# A minibinder against a Rhodobacterales universal stress protein

The starting design is a 76-residue minibinder, made of six strands and a helix, and its target is a universal stress protein from Rhodobacterales. All structures and outcomes here are computed predictions, untested by experiment.

Target: MSGIIICALDLDRTDHEKPVLRRALQLAQLDGARLDVMTVLPDFGSSMVGGYFPANFRENAQAKARAQLSKMVTETLGEEVDHEVRHVVATGRVYDEVIKAAKADTASLIVMGSHRPNLGDYVIGPNAAHVVRHAPCSVLVVRDTD

Starting design: MLKELKFEDEKIELEDTDEKIDGLPLYKIKFDGEKYFAFILGNIILLVNAKYFKENQKKIKKLLEELADLEAKERQ

Predicted structure:
């Protein structure tokens, strides 16, 4: 019984995302599910006054993000796994794009990280919280243990 | 205390249902007019909309079993 698990990763926090990625793979392997690894770039139009970007800037940013995503998967899970997973680079708001991808693929699980917890607290960051509120499926939030 | 989740600046109370699924305590959360079930295992929190849980019970129970097994191996 196969399905799709989406692992949403923040490339600016690579060391904190390795446990997220490992847990997502473990579950995908146990379920025989396809693992999609996903990151979301900011909307370049909204970050720019006057609209000054080279014609190929968006394409270059996406290619760089995809390479960074592949590097993280390879370093965390190995090259063979990197070749098997689907890499997704979206542009927009993190939570909107994650929810959209989950709906489009009829994903059975979204796996995301959280902020570093205080002792005794469970903290769910704003992107993960928004995804939980609106996701079409279960959401697994992976915390740092320290 | 594991009775609360912190969603950014908002604290949301976990209601203990006194029920267990596969030996895991079942917590209930209400926010934005919707009900969610929560399961806490080590460094992970599984959050499931209550309607989705009702419609997908077998799939979710399998997921919980898998998570419990993984957590048990990590304790050893």
């Amino acid at each position: 019984m196969s399905g799709i698990i989406i692992c949403a990763l923040d490339l600016d926090r690579t060391d904190h995302e390795k446990p997220v990625l490992r847990r997502a793979l473990q579950l995908a392997q146990l379920d025989g599910a396809r693992l999609d690894v996903m990151t979301v770039l900011p909307d370049f139009g909204s970050s720019m006054v006057g609209g000054y970007f080279p014609a190929n800037f968006r394409e270059n940013a996406q290619a760089k993000a995809r390479a960074q995503l592949s590097k993280m998967v390879t370093e965390t899970l190995g090259e063979e796994v990197d070749h098997e997973v689907r890499h997704v680079v979206a542009t927009g708001r993190v939570y909107d794009e994650v929810i959209k991808a989950a709906k489009a693929d009829t994903a059975s699980l979204i796996v995301m990280g959280s902020h570093r917890p205080n002792l005794g607290d469970y903290v769910i960051g704003p992107n993960a919280a928004h995804v939980v509120r609106h996701a079409p499926c279960s959401v697994l939030v992976v915390r740092d243990t320290d | 205390m594991l009775k609360e989740l912190k969603f950014e600046d908002e604290k949301i109370e976990l209601e203990d249902t006194d029920e267990k699924i596969d030996g895991l305590p079942l917590y209930k959360i209400k926010f934005d007019g919707e009900k969610y079930f929560a399961f806490i295992l080590g460094n992970i929190i599984l959050l499931v909309n209550a309607k989705y849980f009702k419609e997908n019970q077998k799939k979710i129970k399998k997921l919980l079993e898998e998570l419990a097994d993984l957590e048990a191996k990590e304790r050893q």

The binder's first strand pairs with a target loop at Tyr122 and Ile124, while its sixth runs alongside the target strand at Val139 and Val141. Its helix lies across target Leu27 and Leu30, and binder Phe31 and Tyr36 meet target Arg133. Each step edits the running best and is compared with it. Residues numbered above 100 are always the target's.

## Step 1: K59E + E66N

K59E + E66N is computed to be favorable and becomes the running best. In the binder helix, Asn66 keeps the contact with target Leu30 but removes a negative charge near target Asp31. Relief of that repulsion is a plausible cause, although K59E is not tested separately. Glu59, like the lysine before it, only grazes target Ser108.

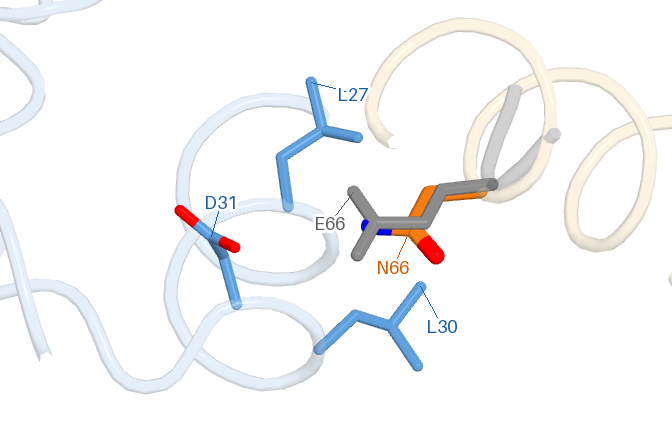
E66N beside target Leu27, Leu30 and Asp31, with the old side chain gray, the new one orange and target residues blue. Only one of the repeated predictions is pictured each time, with dashes for its possible hydrogen bonds; the text goes by what most predictions agree on, which may be fewer bonds.

## Step 2: F31Y + L46R

F31Y + L46R is computed to be strongly unfavorable and is discarded. Binder Phe31, in strand 4, had rested against target Arg133, and Leu46, in strand 6, against Leu140. The variant cannot be placed reliably, so its contacts are unknown. Forcing a charge against a leucine could be costly, but the tyrosine may also contribute.

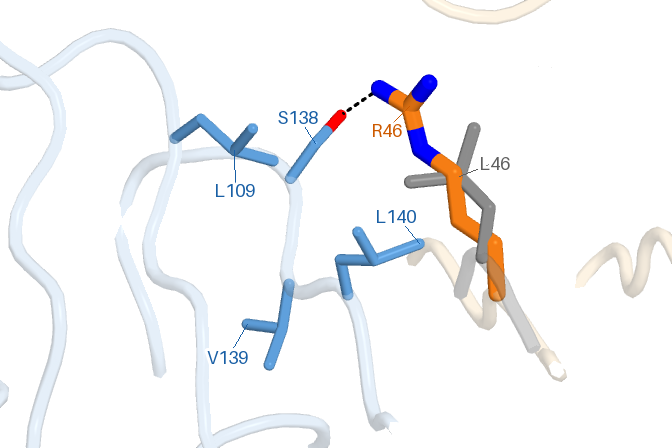
L46R with target Leu109, Ser138, Val139 and Leu140.

## Step 3: I44N + L47I

The strand 6 pair I44N + L47I is computed to be favorable and is carried forward. Binder Asn44 gives up contact with Val142, stays against Leu140 and adds a hydrogen bond to target Arg23, which also gains a salt bridge from binder Glu71. Ile47 preserves the leucine's contact with Val132 and backbone bond to Val139. The new polar contacts may help, as may isoleucine's preference for strands.

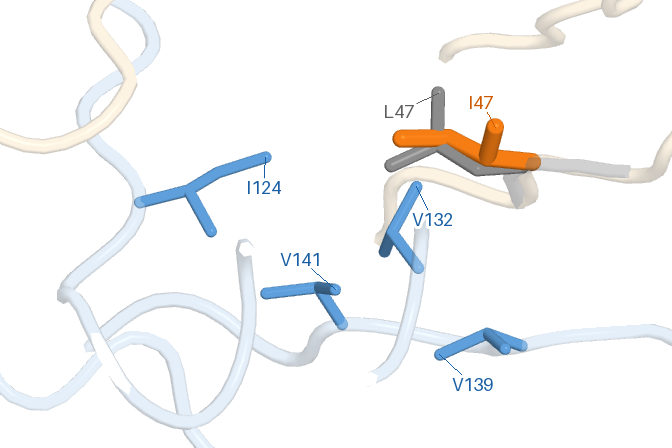
L47I with target Ile124, Val132, Val139 and Val141.

## Step 4: L5A + F7V + F31L + L63P

L5A + F7V + F31L + L63P is computed to be unfavorable and is dropped. Binder Ala5 loses Tyr122, Val7 trades Ile124, Ala129 and Val132 for Pro126, and Lys6 loses its backbone pairing with the target loop. Leu31 only brushes Arg133, and Pro63, a poor helix former, keeps just a trace of contact with target Leu27. With so much packing reduced, no single edit can be blamed.

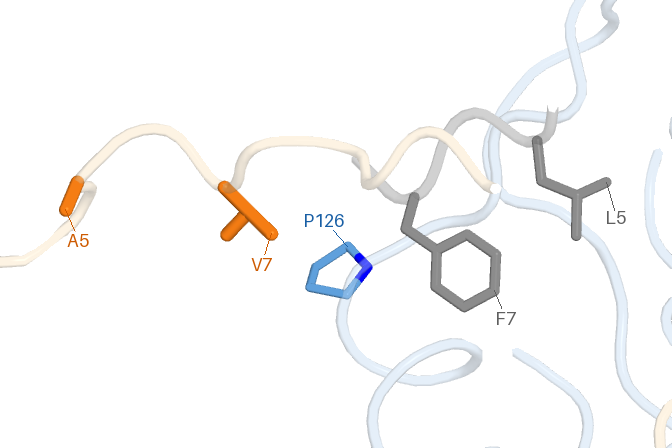
F7V and L5A near target Pro126, with the old binder laid onto the new pose.

## Step 5: N43W + V48S

N43W + V48S is computed to be neutral, so the running best stands. Binder Trp43, in the loop before strand 6, retains the backbone bond to Arg143 and leans on Arg143 and Thr145. Ser48 adds a hydrogen bond to Ser138, which the valine only touched. These extra contacts bring no net gain.

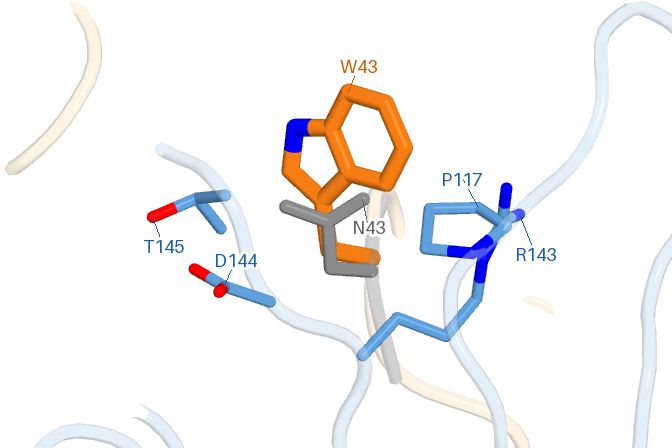
N43W with target Pro117, Arg143, Asp144 and Thr145.

## Step 6: E10R + L67V

E10R + L67V is likewise computed to be neutral and is not kept. Binder Arg10, in strand 2, loses the glutamate's marginal contact with Arg133, which pairs with Glu8. In the helix, Val67 still reaches target Leu27 and Leu140, suggesting that a smaller hydrophobic residue suffices.

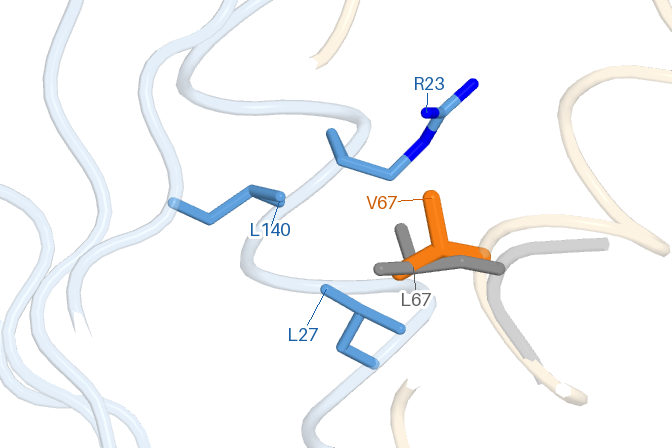
L67V with target Arg23, Leu27 and Leu140.

## Step 7: F31R + I40V

F31R + I40V is computed to be unfavorable and is set aside. Binder Arg31 still touches Arg133, but brings a like charge where there was a neutral ring. Val40, in strand 5, keeps contact with Tyr122, while Glu8 loses its backbone bond to Ile124. Repulsion is a reasonable, unproven explanation.

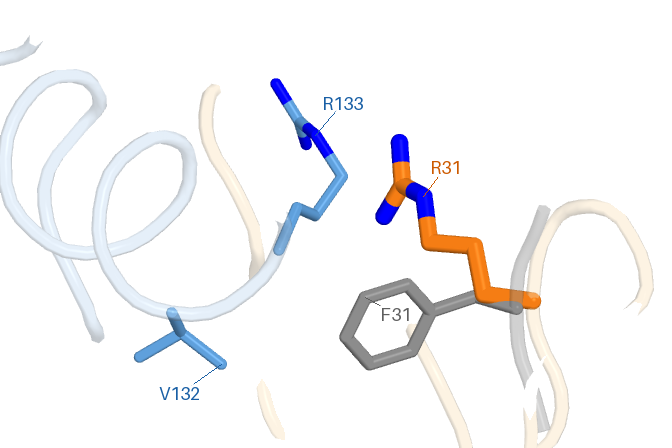
F31R with target Val132 and Arg133.

## Step 8: K3M + F7L + I60V + L70K

K3M + F7L + I60V + L70K is computed to be unfavorable, leaving the running best unchanged. Binder Leu70 had touched target Arg23, Gln26, Leu27 and Leu30, whereas Lys70 reaches only Gln26. That lost hydrophobic cover may matter most. Meanwhile Met3 settles against Tyr122, Leu7 loses Val132, and position 60 remains at the fringe of Ser138.

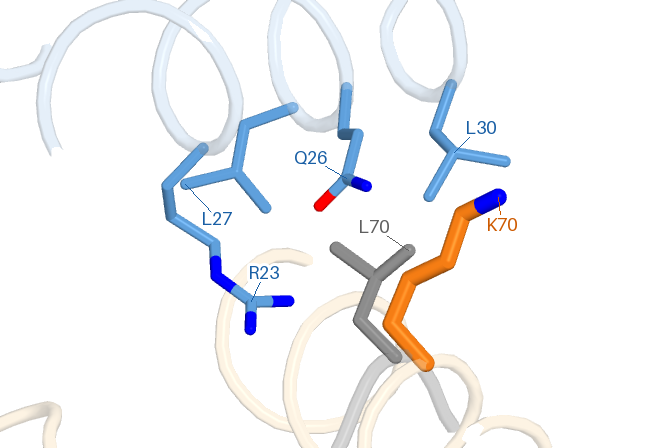
L70K with target Arg23, Gln26, Leu27 and Leu30.

## Step 9: L2P + K6V

L2P + K6V is computed to be favorable and becomes the running best. Binder Pro2 rests on Tyr122, which Leu2 no longer held consistently. Val6 sacrifices a salt bridge with Asp121 but keeps Val123 and the backbone bonds to Tyr122 and Ile124. Proline against an aromatic ring and a strand-favoring valine could both steady this edge.

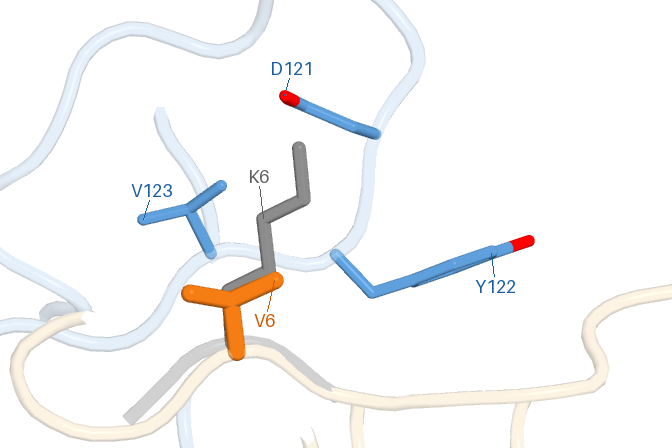
K6V with target Asp121, Tyr122 and Val123.

## Step 10: D32K + E74D

D32K + E74D is computed to be neutral and is not adopted. Binder loop residue 32, previously without lasting contact, now puts a positive charge near Arg133, and Tyr36 loses its hydrogen bond there. A new salt bridge from Glu8 to Arg133 may compensate. Asp74, though shorter than glutamate, still pairs with target Arg23.

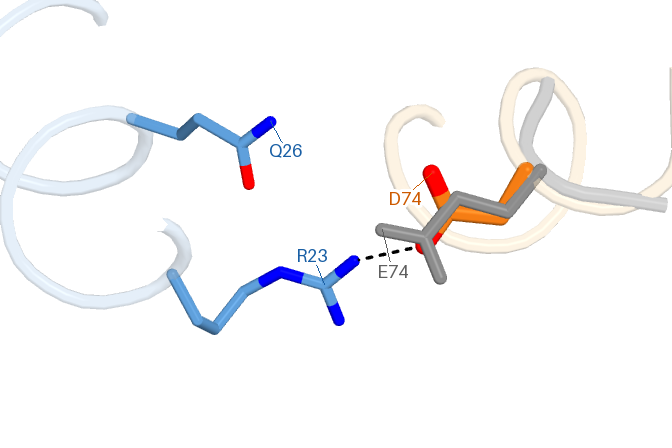
E74D with target Arg23 and Gln26.

## Step 11: L5I + D32K

For L5I + D32K the computed result is again neutral, and the running best stays. Binder Ile5 reaches Ile124 as well as Tyr122. Lys32 repeats the previous trade around Arg133, so any benefit from the wider hydrophobic contact is small or masked.

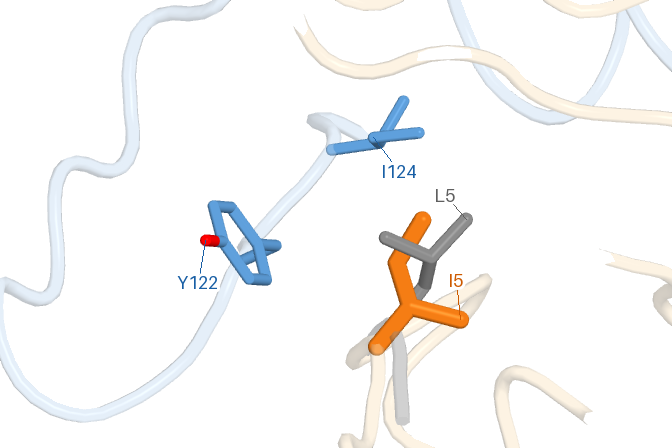
L5I with target Tyr122 and Ile124.

## Step 12: M1S + L5I + F7L + I12L

M1S + L5I + F7L + I12L is computed to be favorable and is carried forward. Binder Ile5 adds Ile124, while Leu7 keeps Ile124 and Ala129 but releases Val132. Glu8 and Asp32 both engage Arg133. Positions 1 and 12 stay off the interface before and after. Since L5I and F7L each appeared earlier without a gain, the benefit may depend on the combination.

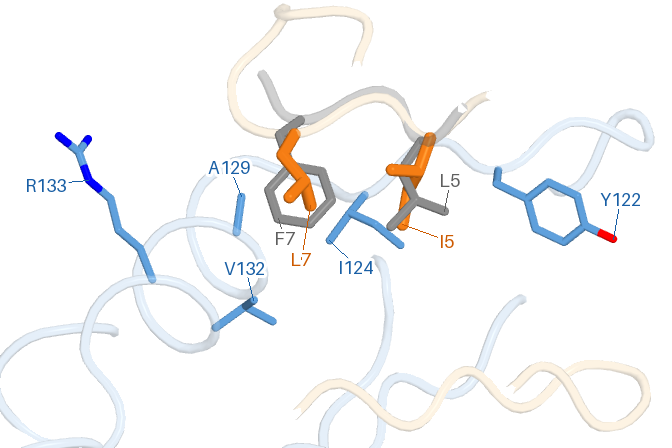
F7L and L5I with target Tyr122, Ile124, Ala129, Val132 and Arg133.

## Step 13: Y36M + N43L + E71R + E74P

Y36M + N43L + E71R + E74P is computed to be neutral and is not retained. Binder Met36 exchanges Arg133 for Val132, and Leu43 loses a hydrogen bond to Asn118 while keeping its backbone bond to Arg143. Both helix salt bridges to target Arg23 disappear, which suggests that they are dispensable.

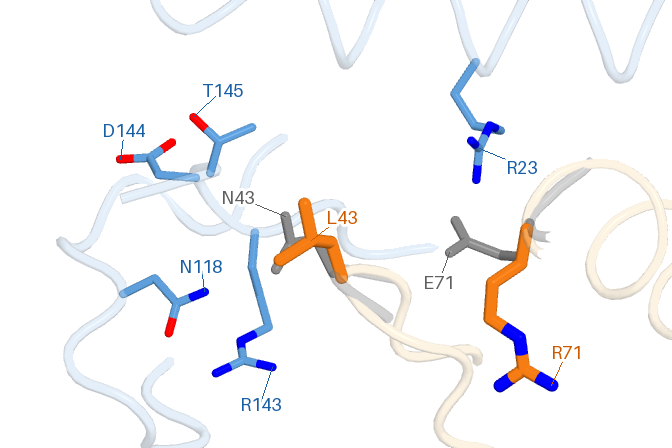
N43L and E71R with target Arg23, Asn118, Arg143, Asp144 and Thr145.

## Step 14: L7A + I47S + V48S + E74D

L7A + I47S + V48S + E74D is computed to be unfavorable and is discarded. Binder Ala7 scarcely reaches Ile124 and Ala129, and Ser47 keeps its backbone bond but loses Val132. Ser48 bonds to Ser138, and Asp74 still pairs with target Arg23. Those last two edits appeared in neutral steps, so suspicion falls on the smaller side chains at 7 and 47.

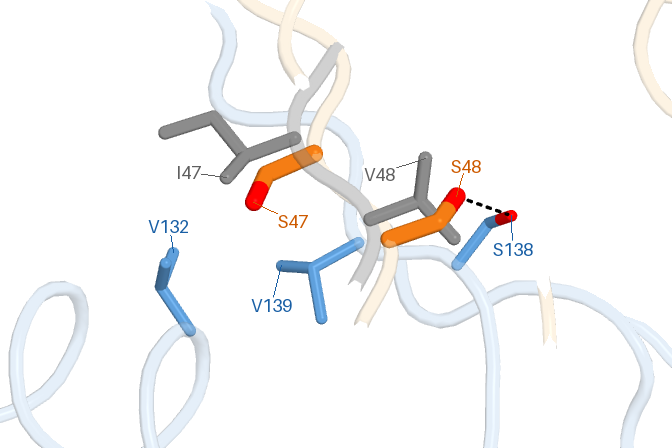
I47S and V48S with target Val132, Ser138 and Val139.

## Step 15: V6T + E71D

V6T + E71D is computed to be neutral, and neither edit is kept. Binder Thr6, branched like valine, preserves the backbone pairing and the contact with Val123. Asp71 loses the salt bridge to target Arg23, again without evident cost.

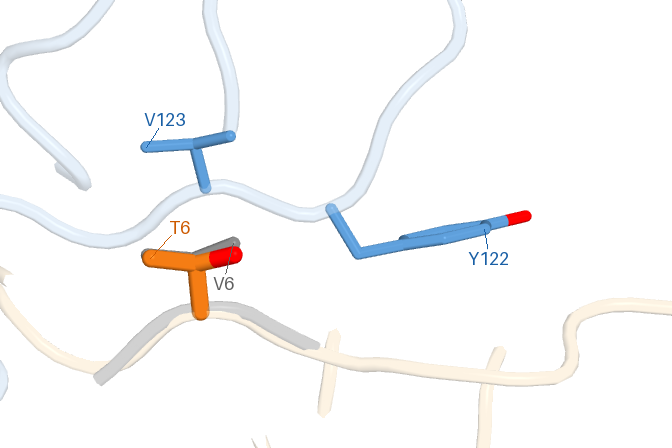
V6T with target Tyr122 and Val123.

## Step 16: L63H + L70I

The helix pair L63H + L70I is computed to be neutral, so the running best holds. Binder His63 releases target Leu27 but keeps Leu109. Ile70 retains all the leucine's partners, consistent with a site that suits a medium-sized aliphatic side chain.

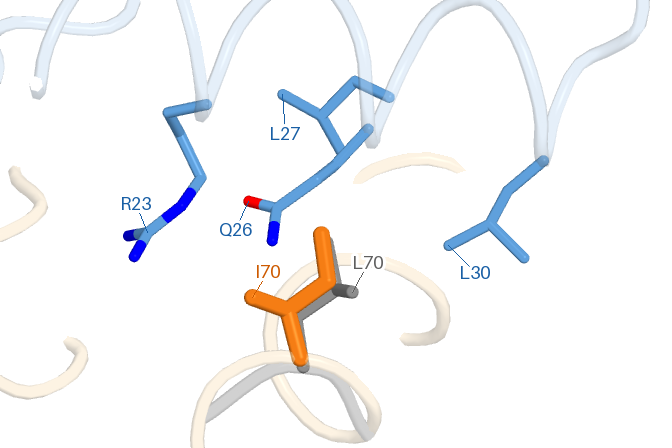
L70I with target Arg23, Gln26, Leu27 and Leu30.

## Step 17: L70W + E71Q

L70W + E71Q is computed to be unfavorable and is dropped. Binder Trp70 hydrogen-bonds to target Gln26 but leaves target Leu27 and Leu30. Gln71 loses the salt bridge to target Arg23. Because that loss was tolerated earlier, the bulky tryptophan is the likelier cause.

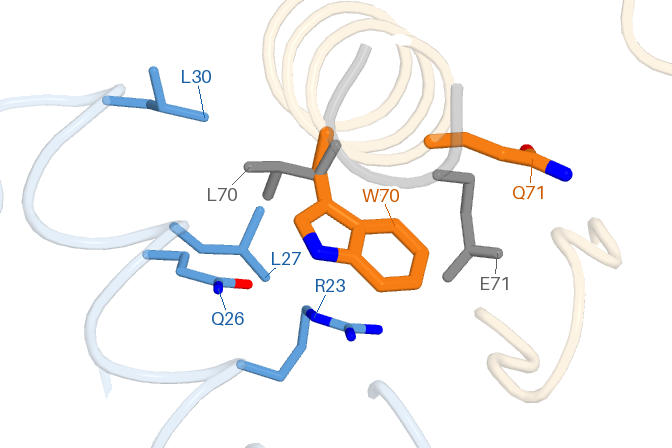
L70W and E71Q with target Arg23, Gln26, Leu27 and Leu30.

## Step 18: L7R + Y36F

L7R + Y36F is computed to be neutral and is not adopted. Binder Arg7 leaves Ile124 and Ala129, and Ile5 loses its contacts too. Phe36 stays against Arg133 but lacks the hydroxyl to bond to its backbone. A new salt bridge from binder Asp9 to Arg116 may compensate, though the contacts do not fully explain this tolerance.

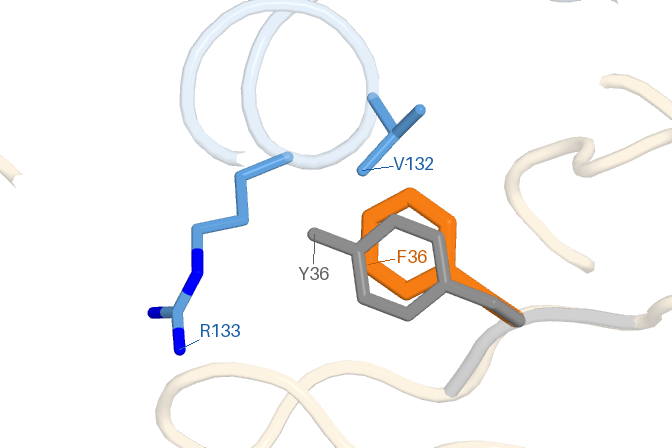
Y36F with target Val132 and Arg133.

## Step 19: I5L + I60T

I5L + I60T is computed to be neutral and leaves the running best in place. Binder Leu5 touches Tyr122 and Ile124 just as isoleucine did, suggesting that either serves. Thr60 remains peripheral, hardly meeting Ser138.

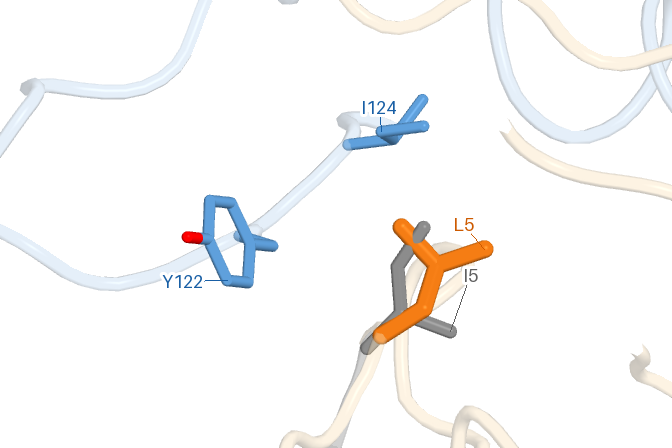
I5L with target Tyr122 and Ile124.

## The final design

The best design overall comes from step 12 and combines the edits of steps 1, 3, 9 and 12. It is computed to be far more favorable than the start, with a confidently predicted interface.

Final design: SPKEIVLEDEKLELEDTDEKIDGLPLYKIKFDGEKYFAFILGNNILIVNAKYFKENQKEIKKLLENLADLEAKERQ

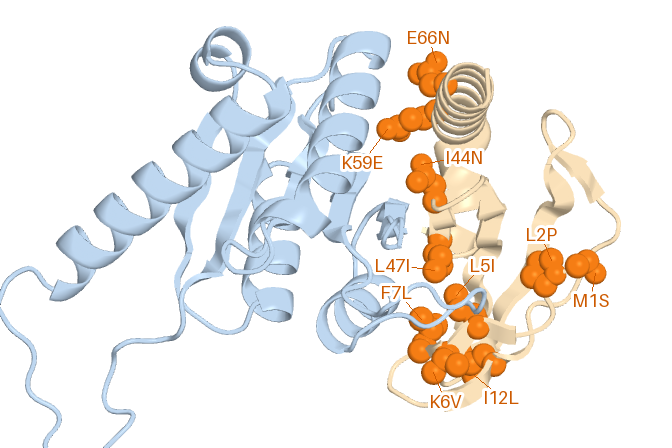
The final complex, with the target pale blue, the binder pale orange and side chains that differ from the start as orange spheres.

## What this target wants

The predictions favor a binder whose sixth strand pairs with target Val139 and Val141, with hydrophobic side chains at binder positions 45 to 47 covering Tyr122, Leu140 and Val132. Asparagine fits at 44, within reach of target Arg23. Along the target loop, they favor proline at binder position 2, isoleucine or leucine at 5, and valine or threonine at 6. Leucine suits 7, although an arginine variant is tolerated.

On the binder helix, the favored pattern is leucine or isoleucine at 70, leucine or valine at 67, and an uncharged residue at 66, near target Asp31. Around Arg133, phenylalanine at binder position 31 is the safest choice. The salt bridges from positions 71 and 74 appear optional.

The changes to avoid, each seen only alongside other edits, are arginine at 31 or 46, serine at 47, proline at 63, lysine or tryptophan at 70, and shrinking several hydrophobic side chains at once.